# Designing a minibinder for a SET domain methyltransferase

A tryptophan on a helix rich in lysine and arginine marked one end of this binding site, and strands and aromatic loops formed the other. The target was a SET domain-containing protein-lysine N-methyltransferase, and the binder had 63 residues. All structures and outcomes here were computer predictions, untested by experiment.

Target: MKSNLIVIKKSIMHGKGAFAKTEIKEKTRIIEYIGKKVTKKRGDKIYLEQVKKAEKEGIPVTTYLFSVSKKYDIDGDVSWNSAKYINHSCNPNCEVVNEDGHIWIISKEDIKKGEEITYDYGFPLINYKDHKCRCGSESCMGYILSKRSRKWLEKRLTKRK

Starting binder: QGYLKVYPGMETPEQRKVSNLIMVREIVKDGFQDEEDYEEAERLREEAIELEKRIKNGDYFVQ

Predicted structure:
């Protein structure tokens, strides 16, 4: 799916990114995250293959899987899913909402023309060092981590000192 | 250790359970610095038990 609200171009943060074509008002449905519906088991296999590829090539793991229900993931690694280019930020301007199996990227605030579209990927603590983050936010710890995990880790590291 | 599948945008009960157990492991490794550590470890363990029940019941989302 393409959206009239975004353009894909090179990002300082990571590879390609999605940028606002025009001003986007708060609470706007920007784009749906779409792809091939796959079972959880098939999604596990896809993810394992991506981990093995990343290890072999010495690069970060990249995944486009989205959990949508008890039984299914969406594999968003398809040419018709422009939402796959939306990067993570530790202080994002968008959020993700699951509306009955439809994953929408929705603005949390007014977004100016030319501003990069971002959301919190919500990654857990497991293997977090495999997912470096260069978003530049003051709260960023250098890794893609959910807000919960990032806050816990920050507090833990401070306590150890 | 094995890999847990990660998802952009939404934490599953399995992901949260695993994160809680990792948090407990780190607190234990540090040696329980104070009463807050003990209380946090128990809360994280209790939530992990509840999340395991949700996983067995087929629930895959945490809000």
């Amino acid at each position: 799916m393409k959206s009239n609200l975004i353009v894909i171009k090179k990002s300082i943060m990571h590879g390609k990114g999605a940028f606002a074509k025009t001003e986007i008002k708060e609470k706007t449905r920007i784009i749906e995250y779409i792809g091939k519906k796959v079972t959880k088991k098939r999604g596990d296999k896809i993810y394992l293959e991506q981990v093995k590829k990343a290890e072999k090539e010495g690069i970060p793991v990249t995944t486009y899987l989205f959990s949508v229900s008890k039984k299914y993931d969406i594999d968003g690694d398809v040419s018709w899913n422009s939402a796959k280019y939306i990067n993570h930020s530790c202080n994002p301007n968008c959020e993700v909402v699951n509306e009955d199996g439809h994953i929408w990227i929705i603005s949390k605030e007014d977004i100016k023309k030319g501003e990069e579209i971002t959301y919190d990927y919500g990654f857990p603590l497991i293997n977090y060092k495999d997912h470096k983050c260069r978003c530049g936010s003051e709260s960023c710890m250098g890794y893609i981590l959910s807000k919960r995990s990032r806050k816990w880790l920050e507090k833990r590291l401070t306590k150890r000192k | 250790q094995g890999y847990l599948k990660v998802y952009p945008g939404m934490e599953t009960p399995e992901q949260r359970k695993v994160s809680n157990l990792i948090m407990v492991r780190e607190i234990v490794k540090d040696g329980f610095q104070d009463e807050e550590d003990y209380e946090e470890a128990e809360r994280l363990r209790e939530e992990a038990i509840e999340l395991e029940k949700r996983i067995k019941n087929g629930d895959y989302f945490v809000q």

Each round altered the current lead, initially the starting binder. Changed residues always belong to the binder, and the residues they touch belong to the target.

## Round 1: Y3H/D37G/E40D

Y3, in the binder's N-terminal loop, grazed target Y47. In helix 2, D37 formed salt bridges with R156 and K159, and E40 hydrogen-bonded to W152. With these changes engineered in, the target was predicted to find the binder a far looser partner. No reliable complex emerged, possibly because glycine removed a charge and weakened the helix.

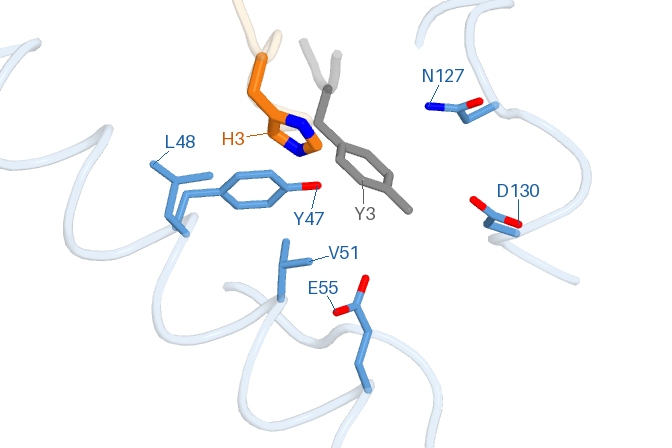
Y3H near target Y47, L48 and V51, with the old side chain gray, the new one orange and target residues blue. The close-ups each come from a single predicted structure, whose polar contacts are dashed; the description keeps to bonds found in a majority of the models.

## Round 2: P8K

P8, in the N-terminal loop, rested against target F66. P8K was predicted to improve binding, and the variant became the current lead. The lysine contacted T63, Y64, F66 and Y121, and its backbone hydrogen-bonded to that of L65. Binder V6 and Y7 also gained hydrogen bonds, suggesting that this version of the loop settled better with a more flexible residue.

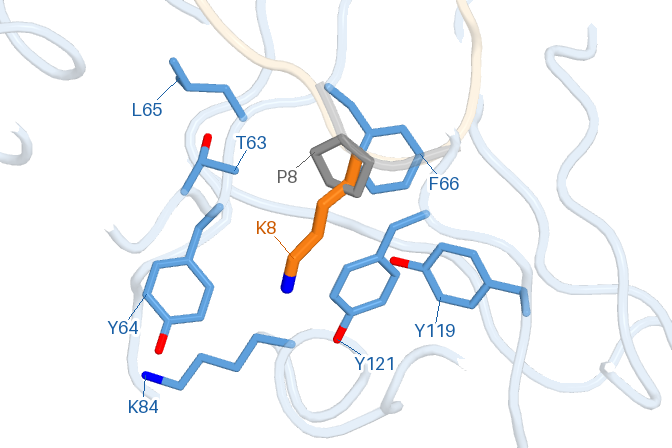
P8K among target T63, Y64, L65, F66 and Y121.

## Round 3: Y7F/D30E/E47D

Loop residue Y7 hydrogen-bonded to target K40 and D73. D30 in helix 1 paired with R156 and R160, and E47 in helix 2 with R148. Introducing these changes sharply lowered predicted affinity. E30 kept its salt bridges, but F7 lacked the bonding hydroxyl and the shorter D47 lost R148. Either loss could have contributed.

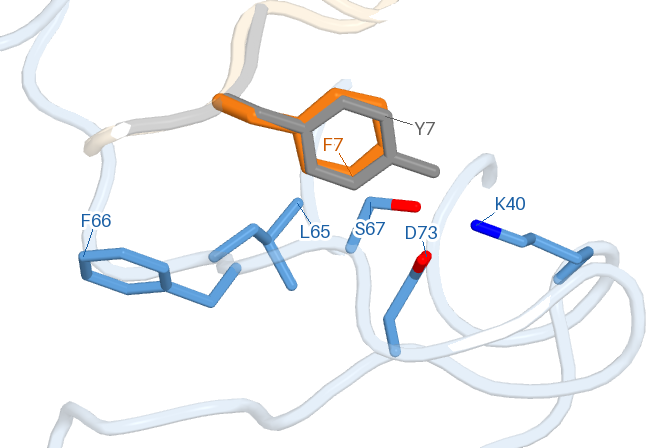
Y7F beside target K40, L65, S67 and D73.

## Round 4: K5L/E36Y/D37Y

Loop residue K5 formed salt bridges with target D44 and D73, while E36 and D37 in helix 2 engaged K155, R156 and K159. Following these changes, the modelled complex was much less stable, with no dependable placement of the binder. Neutralizing charge pairs at both ends of the site may have been too costly.

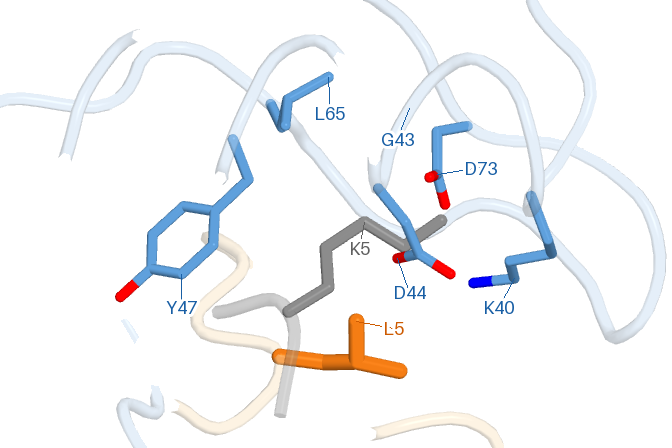
K5L near target D44, Y47, L65 and D73.

## Round 5: G9I/N20Y/G58Y

G9 bonded backbone to backbone with target Y121, N20 in helix 1 hydrogen-bonded to R148, and loop residue G58 brushed K70. The combination was predicted to be strongly unfavorable for binding. I9 added contacts with F66, V96 and Y119, and Y20 still bonded to R148. However, binder M23 and E47 lost R148, and E26 lost R160, so the added bulk may have displaced the helices.

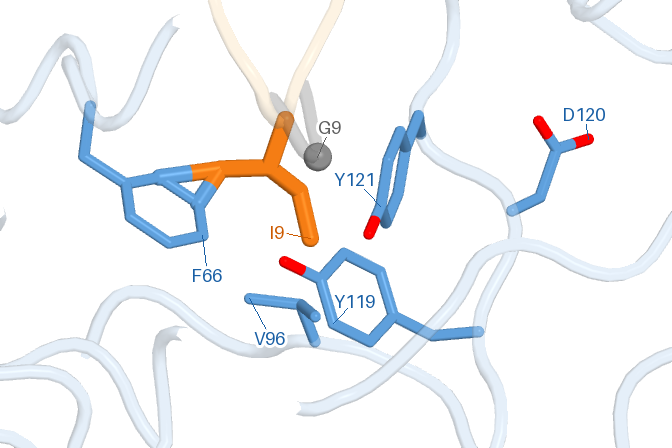
G9I beside target F66, V96, Y119 and Y121.

## Round 6: T12E/V18T/D37N

Loop residue T12 and helix 1 residue V18 lightly touched target S67 and I126, respectively, while D37 paired with R156 and K159. The resulting complex was expected to be far looser than the current lead's and could not be modelled reliably. Asparagine resembles aspartate but is uncharged, which implicated the charge at 37 without isolating it.

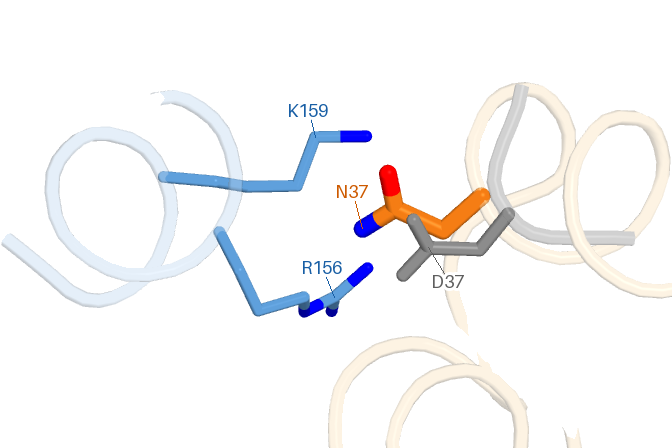
D37N, laid onto the earlier design's pose, near target R156 and K159.

## Round 7: G2S/V6I/S19D

G2 had no lasting partner, V6 lay against target Y47, T63, F123 and P124, and S19 in helix 1 skimmed P124, L125 and R148. The target was predicted to find this variant a tighter partner, and it became the current lead. S2 grazed I126 and N127, and I6 kept similar contacts. D19 hydrogen-bonded to S149 and the L125 backbone, a plausible but unproven contribution.

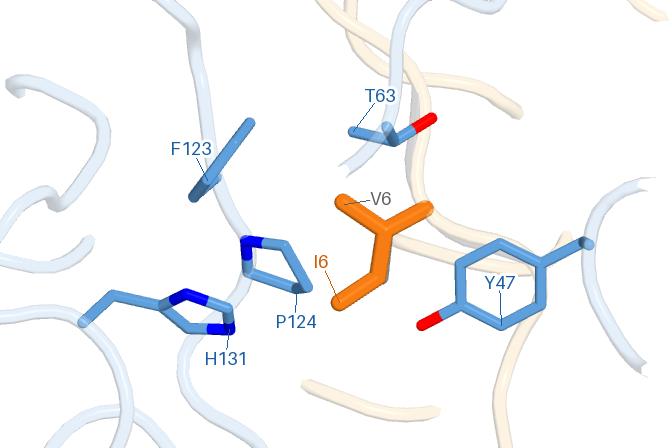
V6I among target Y47, T63, F123 and P124.

## Round 8: I6V/K8P/Q33K

I6 sat against target Y47, F123 and P124, K8 bonded to the L65 backbone, and Q33, between the helices, had no regular partner. These changes made little difference to predicted binding and were not kept. P8 lost the backbone bond but touched F66, Y121 and F123, while K33 grazed R156 and K159. In this setting, aromatic contacts may have compensated for proline's missing amide hydrogen.

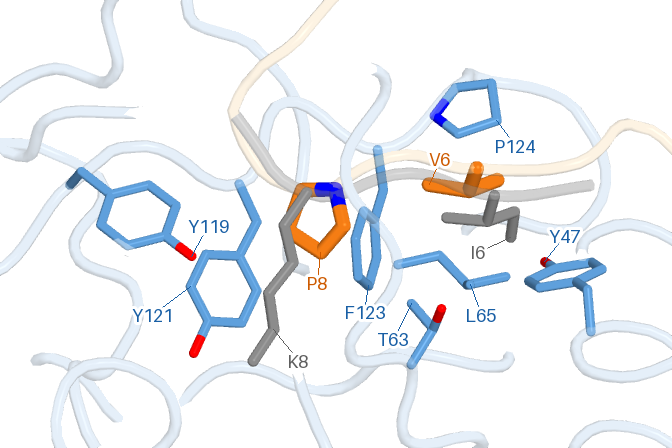
K8P and I6V near target Y47, L65, Y121 and F123.

## Round 9: E42K

E42, in helix 2, made no persistent contact with the target. Introducing E42K left predicted affinity about the same, and the lead stood. The lysine also found no partner, so the charge reversal presumably lay too far from the interface to matter.

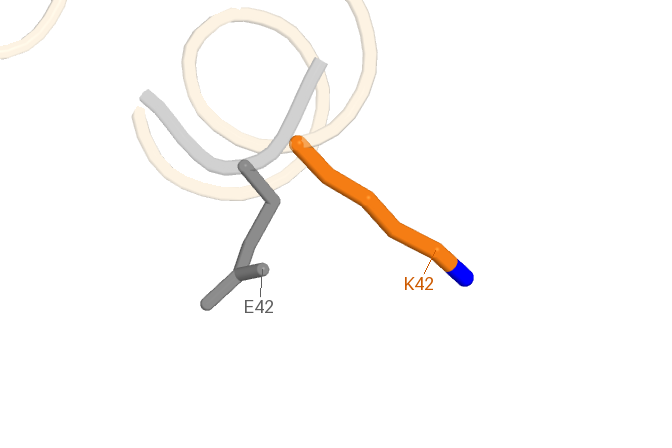
E42K, with no target residue close enough to be drawn.

## Round 10: P13V/Q33I/R45L

P13 in helix 1, Q33 in the connecting loop and R45 in helix 2 all lacked stable target contacts. Following these changes, the modelled complex was more stable, and the variant became the current lead. Only I33 reached the target, lying against K159 and R160, whose long carbon chains can suit a hydrophobic neighbor. Binder K8 also gained a backbone bond to S67, and indirect help from V13 or L45 remained possible.

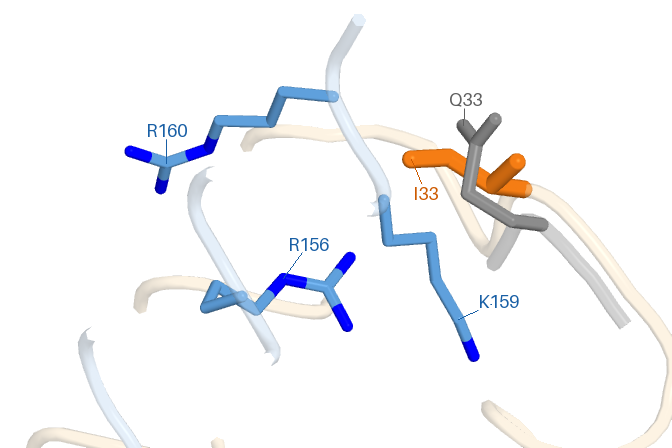
Q33I beside target R156, K159 and R160.

## Round 11: K8I/M23I/D34N

K8 paired with the backbones of target L65 and S67, M23 in helix 1 touched L125 and W152, and loop residue D34 formed a salt bridge with K159. The set was predicted to be highly unfavorable for binding. I8 and I23 retained those contacts, but N34 lost the salt bridge and binder I27 left W152 and R156. Lost charge or branching at 23 may have loosened the hold on the target helix.

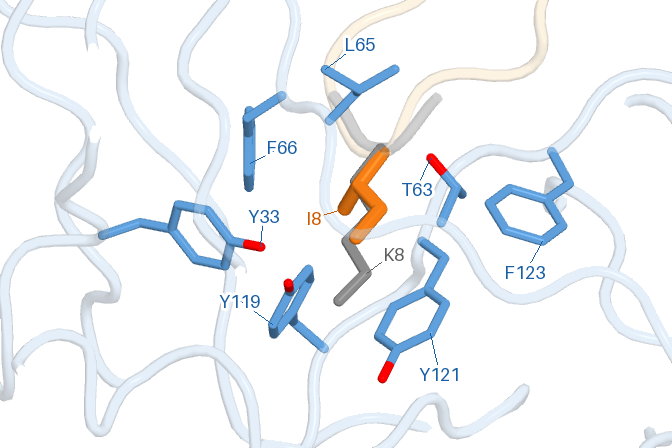
K8I near target L65, F66, Y119 and Y121.

## Round 12: I6N/Y7S/M23V

I6 contacted target Y47, F123 and P124, Y7 lay on L65 and S67, and M23 spanned L125 and W152. The variant's modelled complex was looser than the current lead's. N6 gained hydrogen bonds to H131 and the I126 backbone, and S7 to S67. Yet N6 left F123 and P124, and V23 missed L125, suggesting that polar bonds did not repay the lost hydrophobic contact.

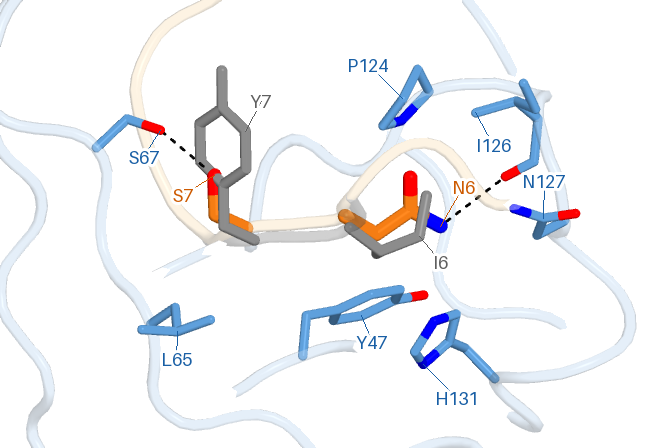
I6N and Y7S near target Y47, L65, S67, I126 and H131.

## Round 13: E26L/I27E/F61M

In helix 1, E26 touched target W152 and paired with R160, while I27 leaned on W152 and R156. Near the C-terminus, F61 contacted V68 and S69. The target was predicted to find this binder a much looser partner, and no credible arrangement was found. Exchanging the acidic and hydrophobic positions may have mismatched both.

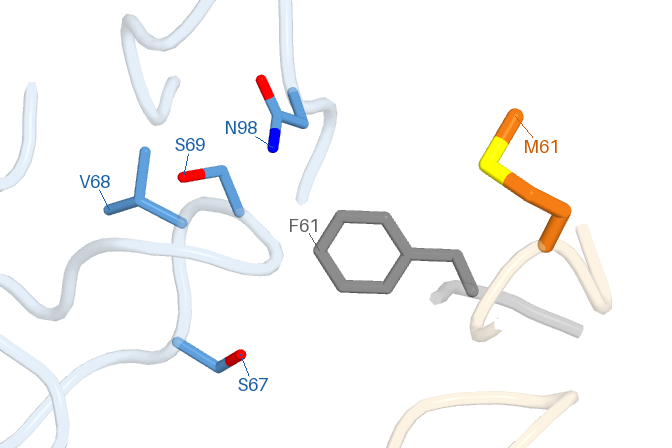
F61M, laid onto the earlier design's pose, near target S67, V68 and S69.

## Round 14: K5N/Y7H/D19S

K5 paired with target D44 and D73, Y7 touched L65 and S67, and D19 bonded to L125 and S149. These changes left computed binding much as it was and were not adopted. N5 disengaged and S19 lost its hydrogen bonds, while H7 bonded to D73 and binder E11 paired with R148. The lost interactions thus appeared replaceable.

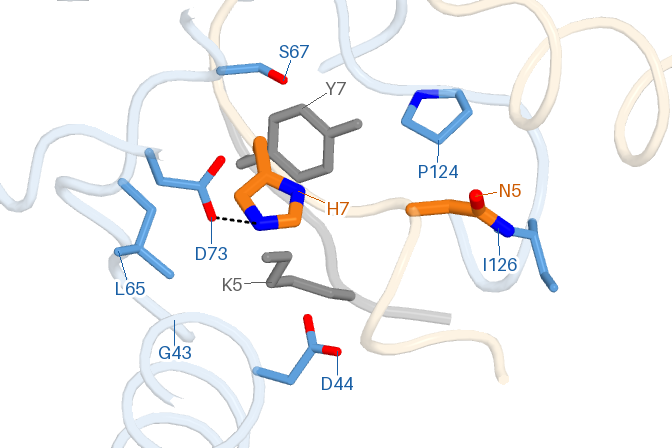
Y7H and K5N near target D44, L65, S67 and D73.

## Round 15: E36L

E36, in helix 2, formed salt bridges with target K155 and K159. Introducing E36L roughly preserved predicted affinity, so the lead stayed. Leucine only grazed K159, suggesting that these salt bridges added little while binder D34 and D37 remained nearby.

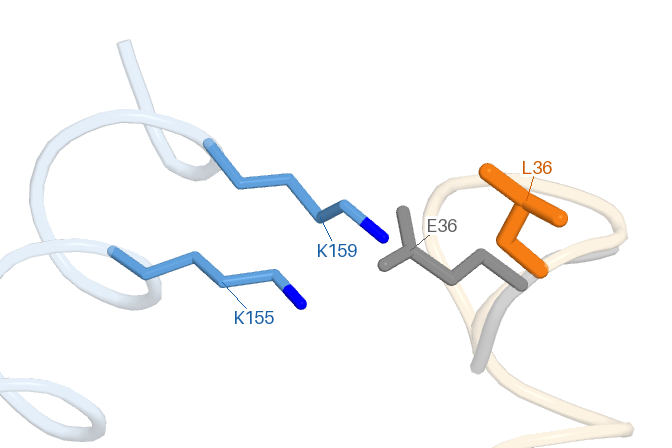
E36L beside target K155 and K159.

## Round 16: L4K/K5E/D34K

Loop residue L4 touched target I126, K5 paired with D44 and D73, and D34 with K159. Following these changes, the complex was predicted to be far less stable, and its geometry was uncertain. Both charge reversals would have put like charges together, which is plausibly harsher than merely removing a salt bridge.

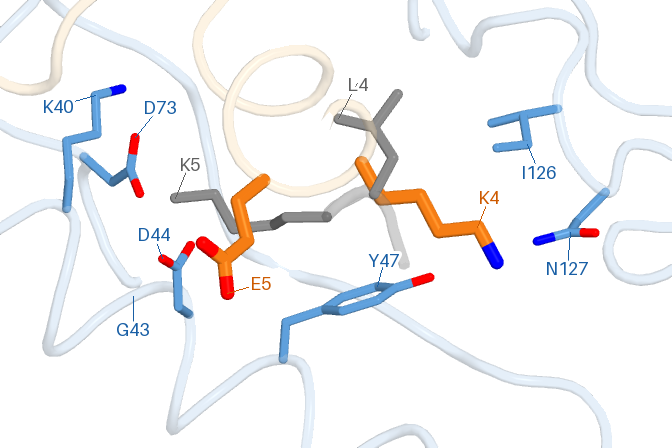
K5E and L4K, laid onto the earlier design's pose, near target D44, D73 and I126.

## Round 17: K8M

K8 lay against target F66 and Y121, with backbone bonds to L65 and S67. K8M was predicted to be neutral for binding and was not kept. Methionine preserved these interactions and also touched target Y33 and Y64, so lysine's charge appeared unnecessary.

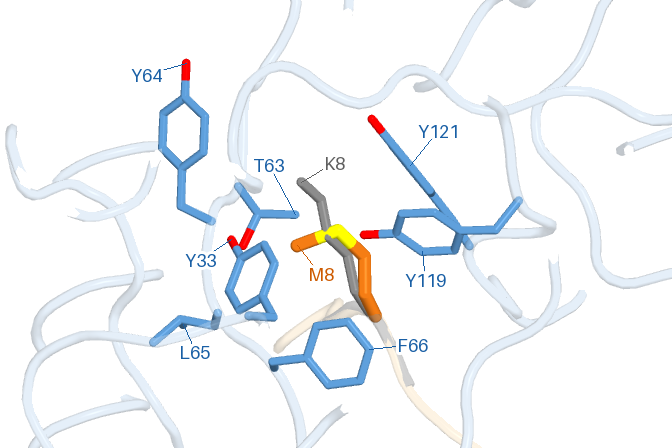
K8M among target Y33, Y64, F66 and Y121.

## Round 18: K8A/M23Q/E40P

K8 contacted target F66 and Y121, M23 touched L125 and W152, and E40 hydrogen-bonded to W152. This complex was expected to be much looser than the current lead's. A8 lost Y121 and the L65 backbone bond, Q23 kept its neighbors, and P40 lost W152. Proline may also have distorted helix 2, though no single cause was isolated.

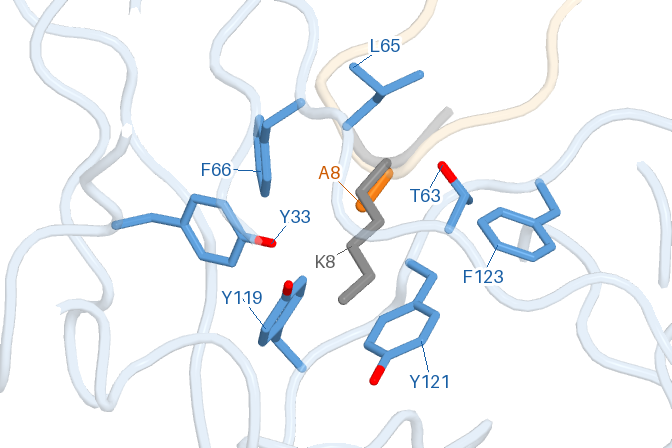
K8A near target L65, F66 and Y121.

## Round 19: E11Q/E26R/L44F

Loop residue E11 brushed target R148, E26 touched W152 and paired with R160, and L44 in helix 2 skimmed R148 and W152. The target was predicted to find this variant a looser partner, so the lead stood. Q11 had no partner, and F44 rested on W152. R26 kept W152 but lost the salt bridge, and its positive charge probably suited this basic helix poorly.

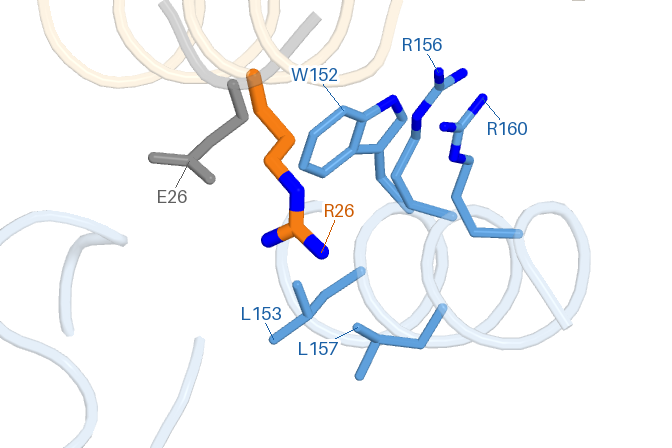
E26R near target W152, R156 and R160.

## What the predictions favored

The best design came from round 10 and carried G2S/V6I/P8K/P13V/S19D/Q33I/R45L. It was predicted to bind far better than the start, with a confidently modelled interface.

Final binder: QSYLKIYKGMETVEQRKVDNLIMVREIVKDGFIDEEDYEEAERLLEEAIELEKRIKNGDYFVQ

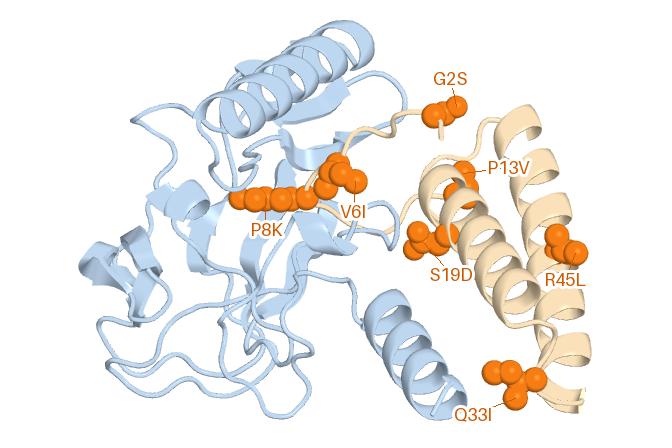
The final complex, with the target pale blue, the binder pale orange and side chains that differ from the start as orange spheres.

Along the target's basic helix, the predictions favored acids at binder positions 26, 30, 34, 37, 40 and 47, facing R148, W152, R156, K159 and R160. Every variant replacing D37 lost a reliable complex, whereas E36 was dispensable. Hydrophobic M23, I27 and I33 complemented these acids, and all replacements of M23 fared worse. Most of this evidence came from grouped changes, so individual contributions remained uncertain.

In the binder's N-terminal loop, the predictions favored isoleucine or valine at 6 against target Y47, F123 and P124. Position 8 suited lysine or methionine, which reached F66 and Y121 while the backbone paired with L65 and S67. Glycine at 9 bonded to the Y121 backbone.

The predictions argued against reversing interface charges, adding bulk at 9 and 20 together, or placing glycine or proline at the contacting positions of helix 2.